Scientist: The target is Ogt from Burkholderiaceae, possibly a single domain of it: MRQSSVDIKPQGFNAIVKAPFGAVGIRLNPARTHIQEFIYLPADTQAQKPDCELAARASEQVKAFISNPNFKFDLPLLEQGTEFQNKVWRVIASLENGQTLTYKQVGQLIACGAPRAVGGACGANPYPLIVPCHRVVATNGIGGFAHNDGGFYVGVKRWLLAQEGIVYD

The starting minibinder is: NKFEKKLIKKLIDTDEEAKELIKEIKKNPKAKKRFNFIVKIVADINEEGKQTEKQLKDILKVLKKKMKQMLKKAQ

Co-folded model of the target and the binder:
């Protein structure tokens, strides 16, 4: 149908889980021992049954989190990212259901005065939901999501925050 | 661990509202666990003594906000 500039990953997914906002693609490393990334996918994405035990575990945990944002993931994550990215992701991982920080505040906790750099690290997060970057917002509004200022990805962020009792118009 | 204690002590010593919030946090085991966890993350991420005075003040300010959030959610 419509082809866009959306980056389509060259590797296929090991599972695709439907969600009210669209879908979540699950990609494992080639050895299928670790989660390599979760990817938000649009609503017309067809579900895909998990192709191995780790993909099935990840699928069930994604479903559990979508149903209850208090759910705590227990999955092996591929180690990746820069030292700076991992500092940002560690702070974000400490955020719980209904809690937010601004990009500025995340930067302050890691003693970095560059909110744009924090925003870049949030956009580079390979484990959305597990590292709940939807809980990082701008001072004056919801902010962007996944390197986007609007559209589908900000819609996902809005849905996830609304599930947590935080409503943006 | 040593830096964690210094962060908490600095909060108590320099901010009366934070001192009161810490008292309330200690009364709630769930809030205490959550607060100790974020303080540990902050202490692990930052090397003690490498922060400017302003950076340290900013860290403490955000930790205070987190305590308010944790107590608000507890009841």
């Amino acid at each position: 149908m419509r082809q866009s500039s959306v980056d389509i990953k060259p590797q296929g997914f090991n599972a695709i889980v439907k969600a009210p906002f669209g879908a979540v693609g699950i990609r494992l490393n080639p050895a299928r021992t670790h989660i390599q990334e979760f990817i938000y996918l649009p609503a017309d994405t067809q579900a895909q049954k998990p192709d191995c035990e780790l993909a099935a575990r990840a699928s069930e945990q994604v479903k559990a989190f979508i149903s209850n944002p208090n759910f705590k993931f227990d999955l092996p994550l591929l180690e990746q990212g820069t030292e700076f990215q991992n500092k940002v992701w560690r702070v974000i991982a400490s955020l719980e259901n209904g809690q937010t920080l601004t990009y500025k505040q995340v930067g302050q906790l890691i003693a970095c005065g560059a909110p744009r750099a924090v925003g870049g690290a949030c956009g580079a997060n390979p484990y959305p939901l597990i590292v709940p970057c939807h809980r990082v917002v701008a001072t004056n509004g919801i902010g962007g999501f996944a390197h986007n200022d609007g559209g589908f990805y900000v819609g996902v962020k809005r849905w996830l925050l609304a599930q947590e009792g935080i409503v943006y118009d | 661990n040593k830096f964690e204690k210094k962060l908490i002590k600095k909060l108590i010593d320099t901010d009366e509202e934070a001192k009161e919030l810490i008292k309330e946090i200690k009364k709630n085991p769930k809030a205490k666990k959550r607060f100790n966890f974020i303080v540990k993350i902050v202490a692990d991420i930052n090397e003690e003594g490498k922060q400017t005075e302003k950076q340290l003040k900013d860290i403490l300010k955000v930790l205070k906000k987190k305590m308010k959030q944790m107590l608000k959610k507890a009841q």

All structures and outcomes here are computed predictions, not measurements.

In the first trial, does I to W at binder position 59 leave binding unchanged?

Colleague: No, predicted binding falls sharply. I59, in helix 4, only grazes the target's Q108 and L109. Tryptophan hydrogen-bonds to both backbones and rests against L109, but the binder's Q55 loses its bond to the target's A111 backbone. The large ring may displace its neighbours.

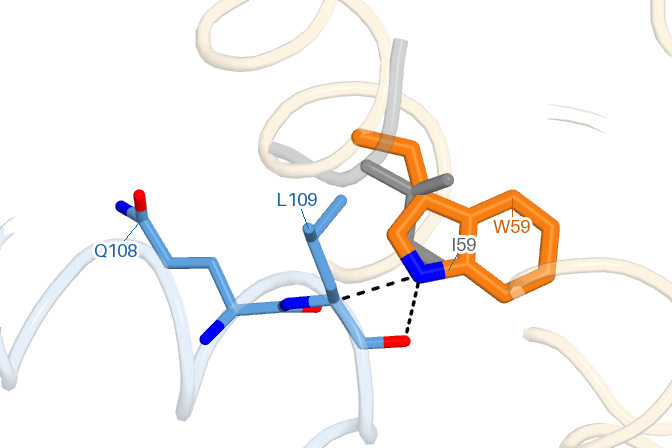
I to W at position 59 beside Q108 and L109, with the old side chain gray, the new one orange and target residues blue. Each close-up shows one of several predicted models, with close polar atoms joined by dashes; the text follows the consensus of the predictions, so the two can differ.

Scientist: If I to T at position 59 were the only difference from the reference, our best design so far, would binding remain the same?

Colleague: No, it is predicted to decrease. Threonine bonds to the target's Q108 backbone and touches L109, and the binder's Q51 reaches A111, but its I41 loses the target's V91. A new hydrogen bond apparently cannot replace isoleucine's nonpolar fit.

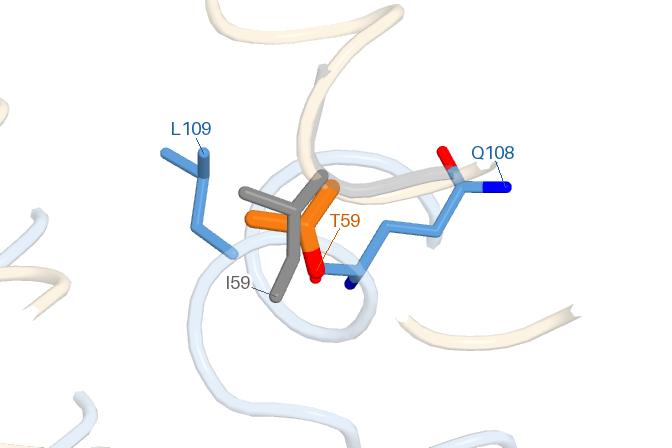
I to T at position 59, with target Q108 and L109.

Scientist: Which way does V to Q at position 42 shift affinity?

Colleague: Steeply downward, in the prediction. V42, in helix 3, lies against the target's L109. Glutamine keeps that contact and adds a backbone bond, while the binder's F37 loses the target's S94. A long polar side chain probably suits the leucine poorly.

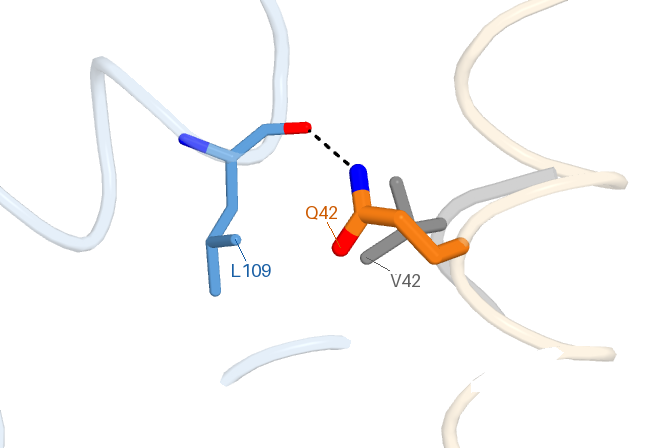
V to Q at position 42, with target L109.

Scientist: Should F to R at position 37 be avoided?

Colleague: No, it boosts predicted binding and becomes the reference. F37, in helix 3, leans on the target's S94. Arginine instead bonds to the A93 backbone and forms a salt bridge with E96, which seems to outweigh approaching the target's positively charged K72.

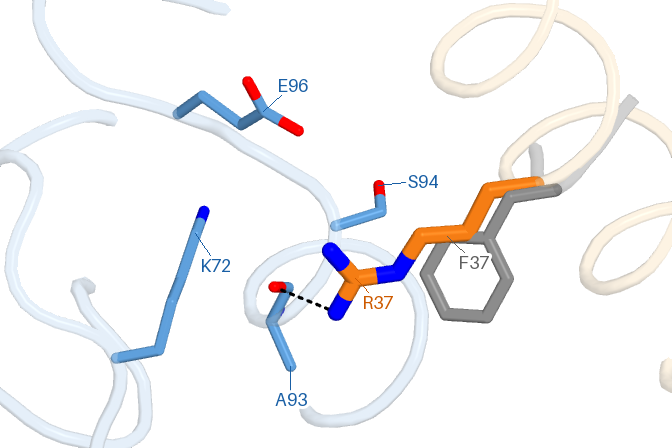
F to R at position 37, with target K72, A93, S94 and E96.

Scientist: What does M to P at position 70 do to binding?

Colleague: It greatly weakens predicted binding. Either residue just brushes the target's Q99, but proline probably distorts helix 4. The binder repositions, and its R34, R37 and K66 lose contacts with the target's E96, A93 and L101, respectively.

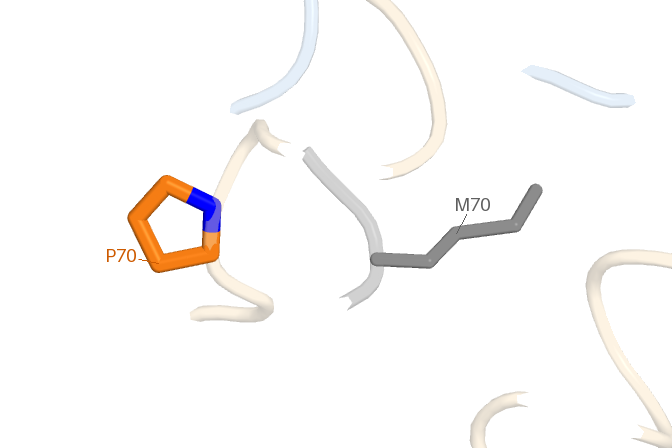
M to P at position 70, with the old binder overlaid on the new pose.

Scientist: Does Q in place of I at position 41 leave binding unchanged?

Colleague: No, predicted binding drops heavily. I41, in helix 3, rests on the target's R90 and V91. With glutamine the binder cannot be placed reliably, so I can only infer that this spot prefers a nonpolar side chain.

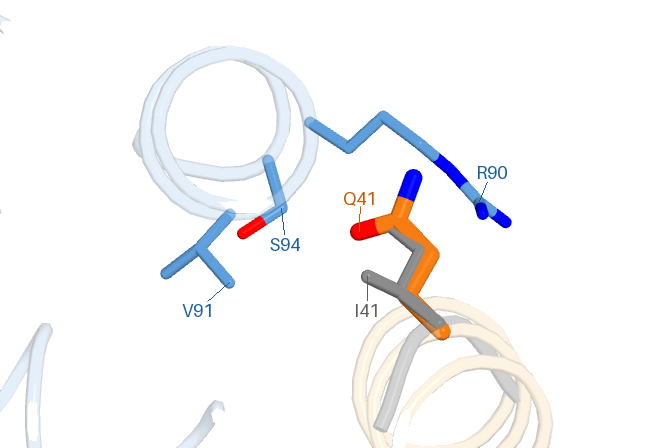
I to Q at position 41, overlaid on the earlier pose, with target R90, V91 and S94.

Scientist: With Q to T at position 69 as the only difference, would binding remain the same?

Colleague: Yes, it is predicted to stay about level, so the reference stands. Q69, in helix 4, bonds to the target's T100 backbone, while the shorter threonine makes no lasting contact. The binder's I41 gains the target's S94, and its K65 loses Q105. The T100 bond looks dispensable.

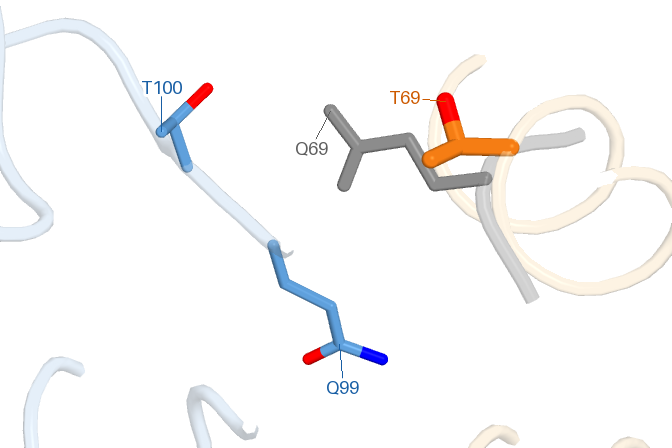
Q to T at position 69, with target Q99 and T100.

Scientist: Which way does D to E at position 44 move affinity?

Colleague: Neither way appreciably, as modelled, and it isn't kept. Both acids reach from helix 3 to form a salt bridge with the target's R90, so the extra length seems tolerated. The binder's I38 and I41 gain contacts, while its K66 loses a bond to the target's Q99.

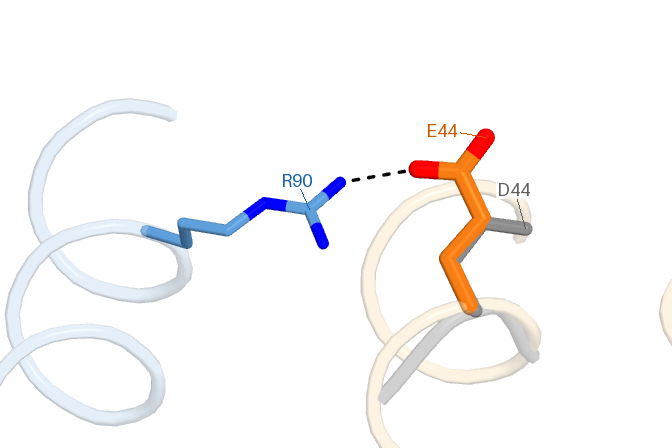
D to E at position 44, with target R90.

Scientist: Should we avoid I to F at position 59?

Colleague: Yes, predicted binding drops. Phenylalanine presses on the target's Q108, L109 and A111, which isoleucine only skims. Yet the binder's Q55 loses its A111 bond, as with tryptophan, and its K65 leaves Q105. Extra bulk here seems to cost contacts elsewhere.

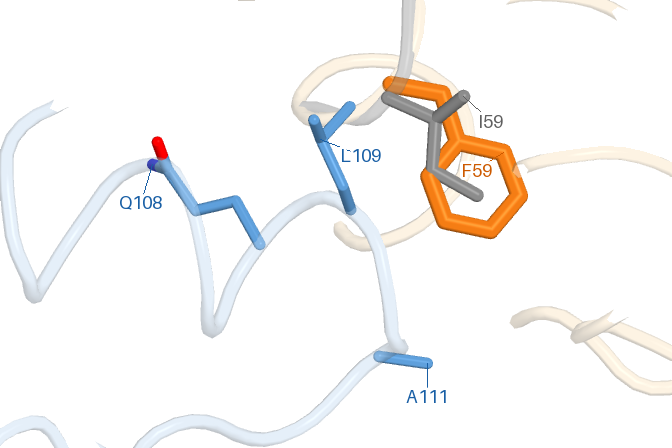
I to F at position 59, with target Q108, L109 and A111.

Scientist: What does V to W at position 62 do?

Colleague: It weakens predicted binding severely. V62, in helix 4, nestles among the target's Q105, Q108 and L109. Tryptophan yields no dependable binding arrangement, probably because it is too large for that space.

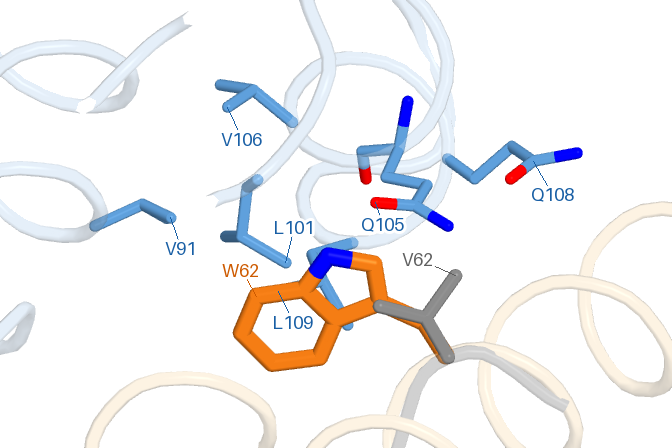
V to W at position 62, overlaid on the earlier pose, with nearby target residues including Q105, Q108 and L109.

Scientist: Does I to S at position 41 leave binding unchanged?

Colleague: No, computed binding goes down. Serine trades isoleucine's packing against the target's R90 and V91 for a bond to the R90 backbone. The binder's R34 and R37 gain contacts, but its K65, K66 and Q69 lose some. As with glutamine, polarity seems a poor replacement for nonpolar packing.

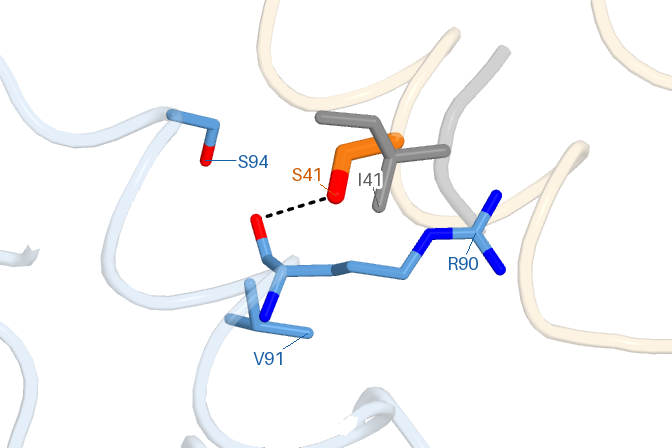
I to S at position 41, with target R90, V91 and S94.

Scientist: If only I to D at position 59 differed from the reference, would binding hold?

Colleague: No, a large decrease is predicted. Isoleucine's light contacts give way to an uncertain placement of the whole binder. Burying a charge beside the target's L109 is probably costly. Together, the substitutions here suggest a need for a medium-sized, nonpolar side chain.

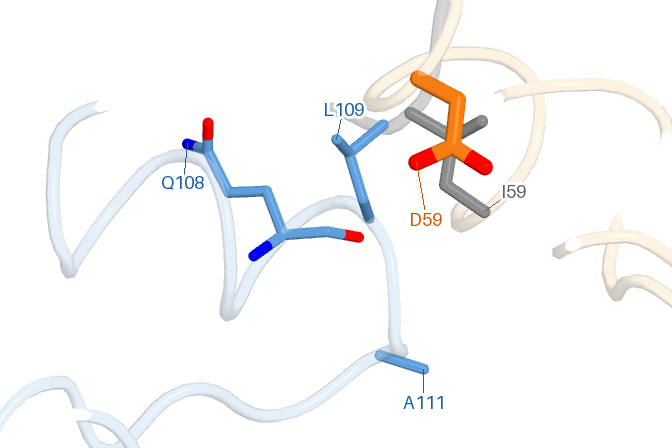
I to D at position 59, with target Q108, L109 and A111.

Scientist: In which direction does R to N at position 34 shift affinity?

Colleague: Upward, by prediction, and this becomes the reference, with R37 retained. R34, in helix 3, forms a salt bridge with the target's E96. Asparagine still touches E96 and hydrogen-bonds to it, to Q99 and to the S94 backbone. The binder's Q69 also meets Q99, and its R37 no longer sits close to the target's K72. The short amide seems to fit this polar patch better.

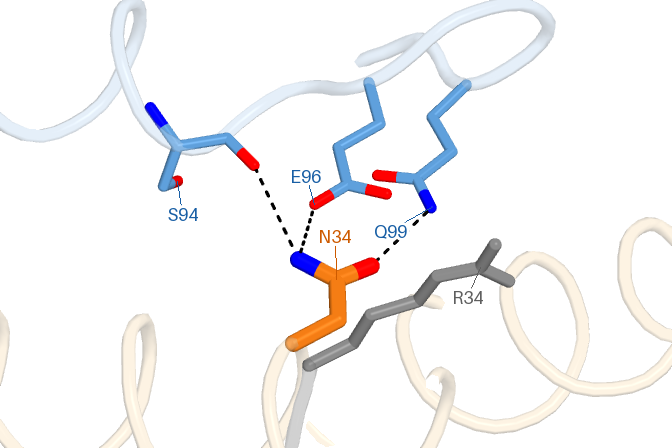
R to N at position 34, with target S94, E96 and Q99.

Scientist: Is I to D at position 45 a substitution to avoid?

Colleague: Yes, predicted binding plunges. I45, at the end of helix 3, lies against the target's K87 and I110. With aspartate, no trustworthy arrangement emerges. Despite the nearby lysine, nonpolar contact probably matters more here than opposite charge.

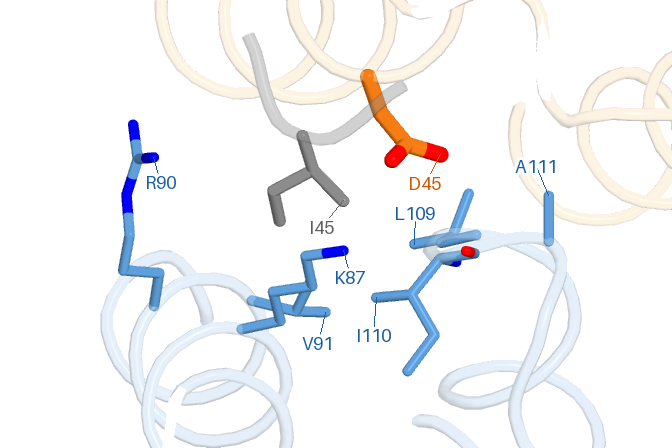
I to D at position 45, overlaid on the earlier pose, with nearby target residues including K87 and I110.

Scientist: What does I to V at position 41 do to binding?

Colleague: Nothing notable; predicted binding holds steady and the reference stays. Valine keeps the contacts with the target's R90 and V91, likely because it too is branched and nonpolar. The binder's R37 forms a salt bridge with E96 but also nears K72 again.

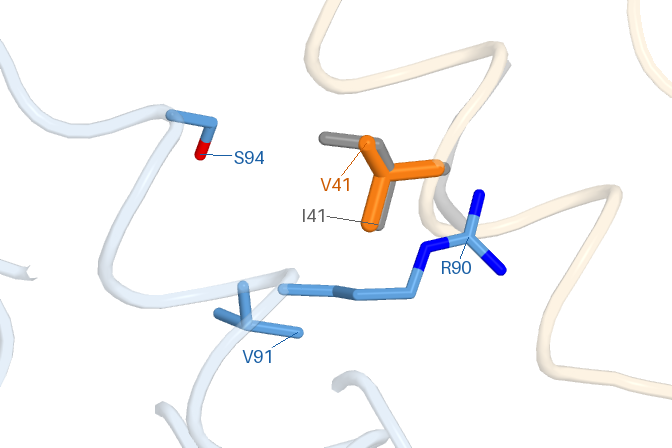
I to V at position 41, with target R90, V91 and S94.

Scientist: Does K to R at position 40 leave binding unchanged?

Colleague: Yes, essentially unchanged in the prediction, and it isn't carried forward. This helix 3 position keeps its charge, and neither side chain engages the target consistently.

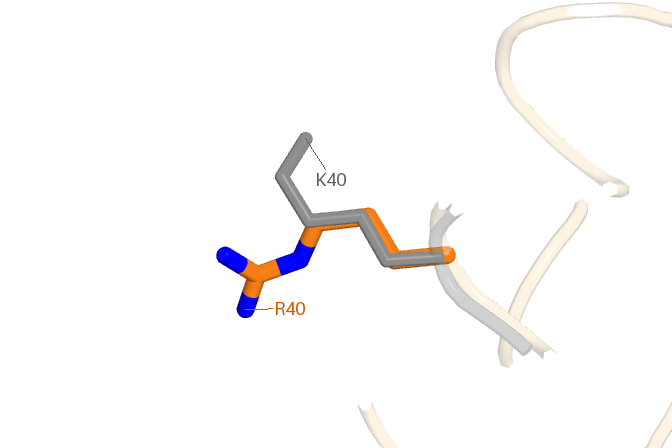
K to R at position 40, with no target residue near enough to draw.

Scientist: Which design is best overall?

Colleague: The one combining F to R at position 37 with R to N at position 34: NKFEKKLIKKLIDTDEEAKELIKEIKKNPKAKKNFNRIVKIVADINEEGKQTEKQLKDILKVLKKKMKQMLKKAQ

It is predicted to bind far better than the start, with a confidently modelled interface.

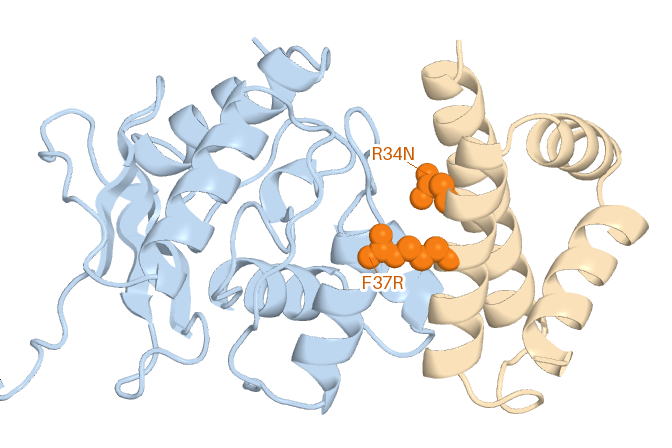
The final complex, with the target pale blue, the binder pale orange and the changed side chains as orange spheres.

Scientist: So what does this target want from a binder?

Colleague: The predictions favor a closely fitted nonpolar centre on helices 3 and 4. That means isoleucine or valine at binder position 41 against the target's R90 and V91, I45 against K87 and I110, and V42, I59 and V62 around L109.

At the polar edge, they favor the binder's N34 bonding to the target's S94, E96 and Q99, and its R37 reaching the A93 backbone. Either acid at position 44 pairs with the target's R90, while positions 40 and 69 tolerate the substitutions tried.

They disfavor polar or charged side chains at binder positions 41, 42, 45 and 59, even where a hydrogen bond forms, along with aromatic bulk at 59 or 62 and proline at 70 in helix 4.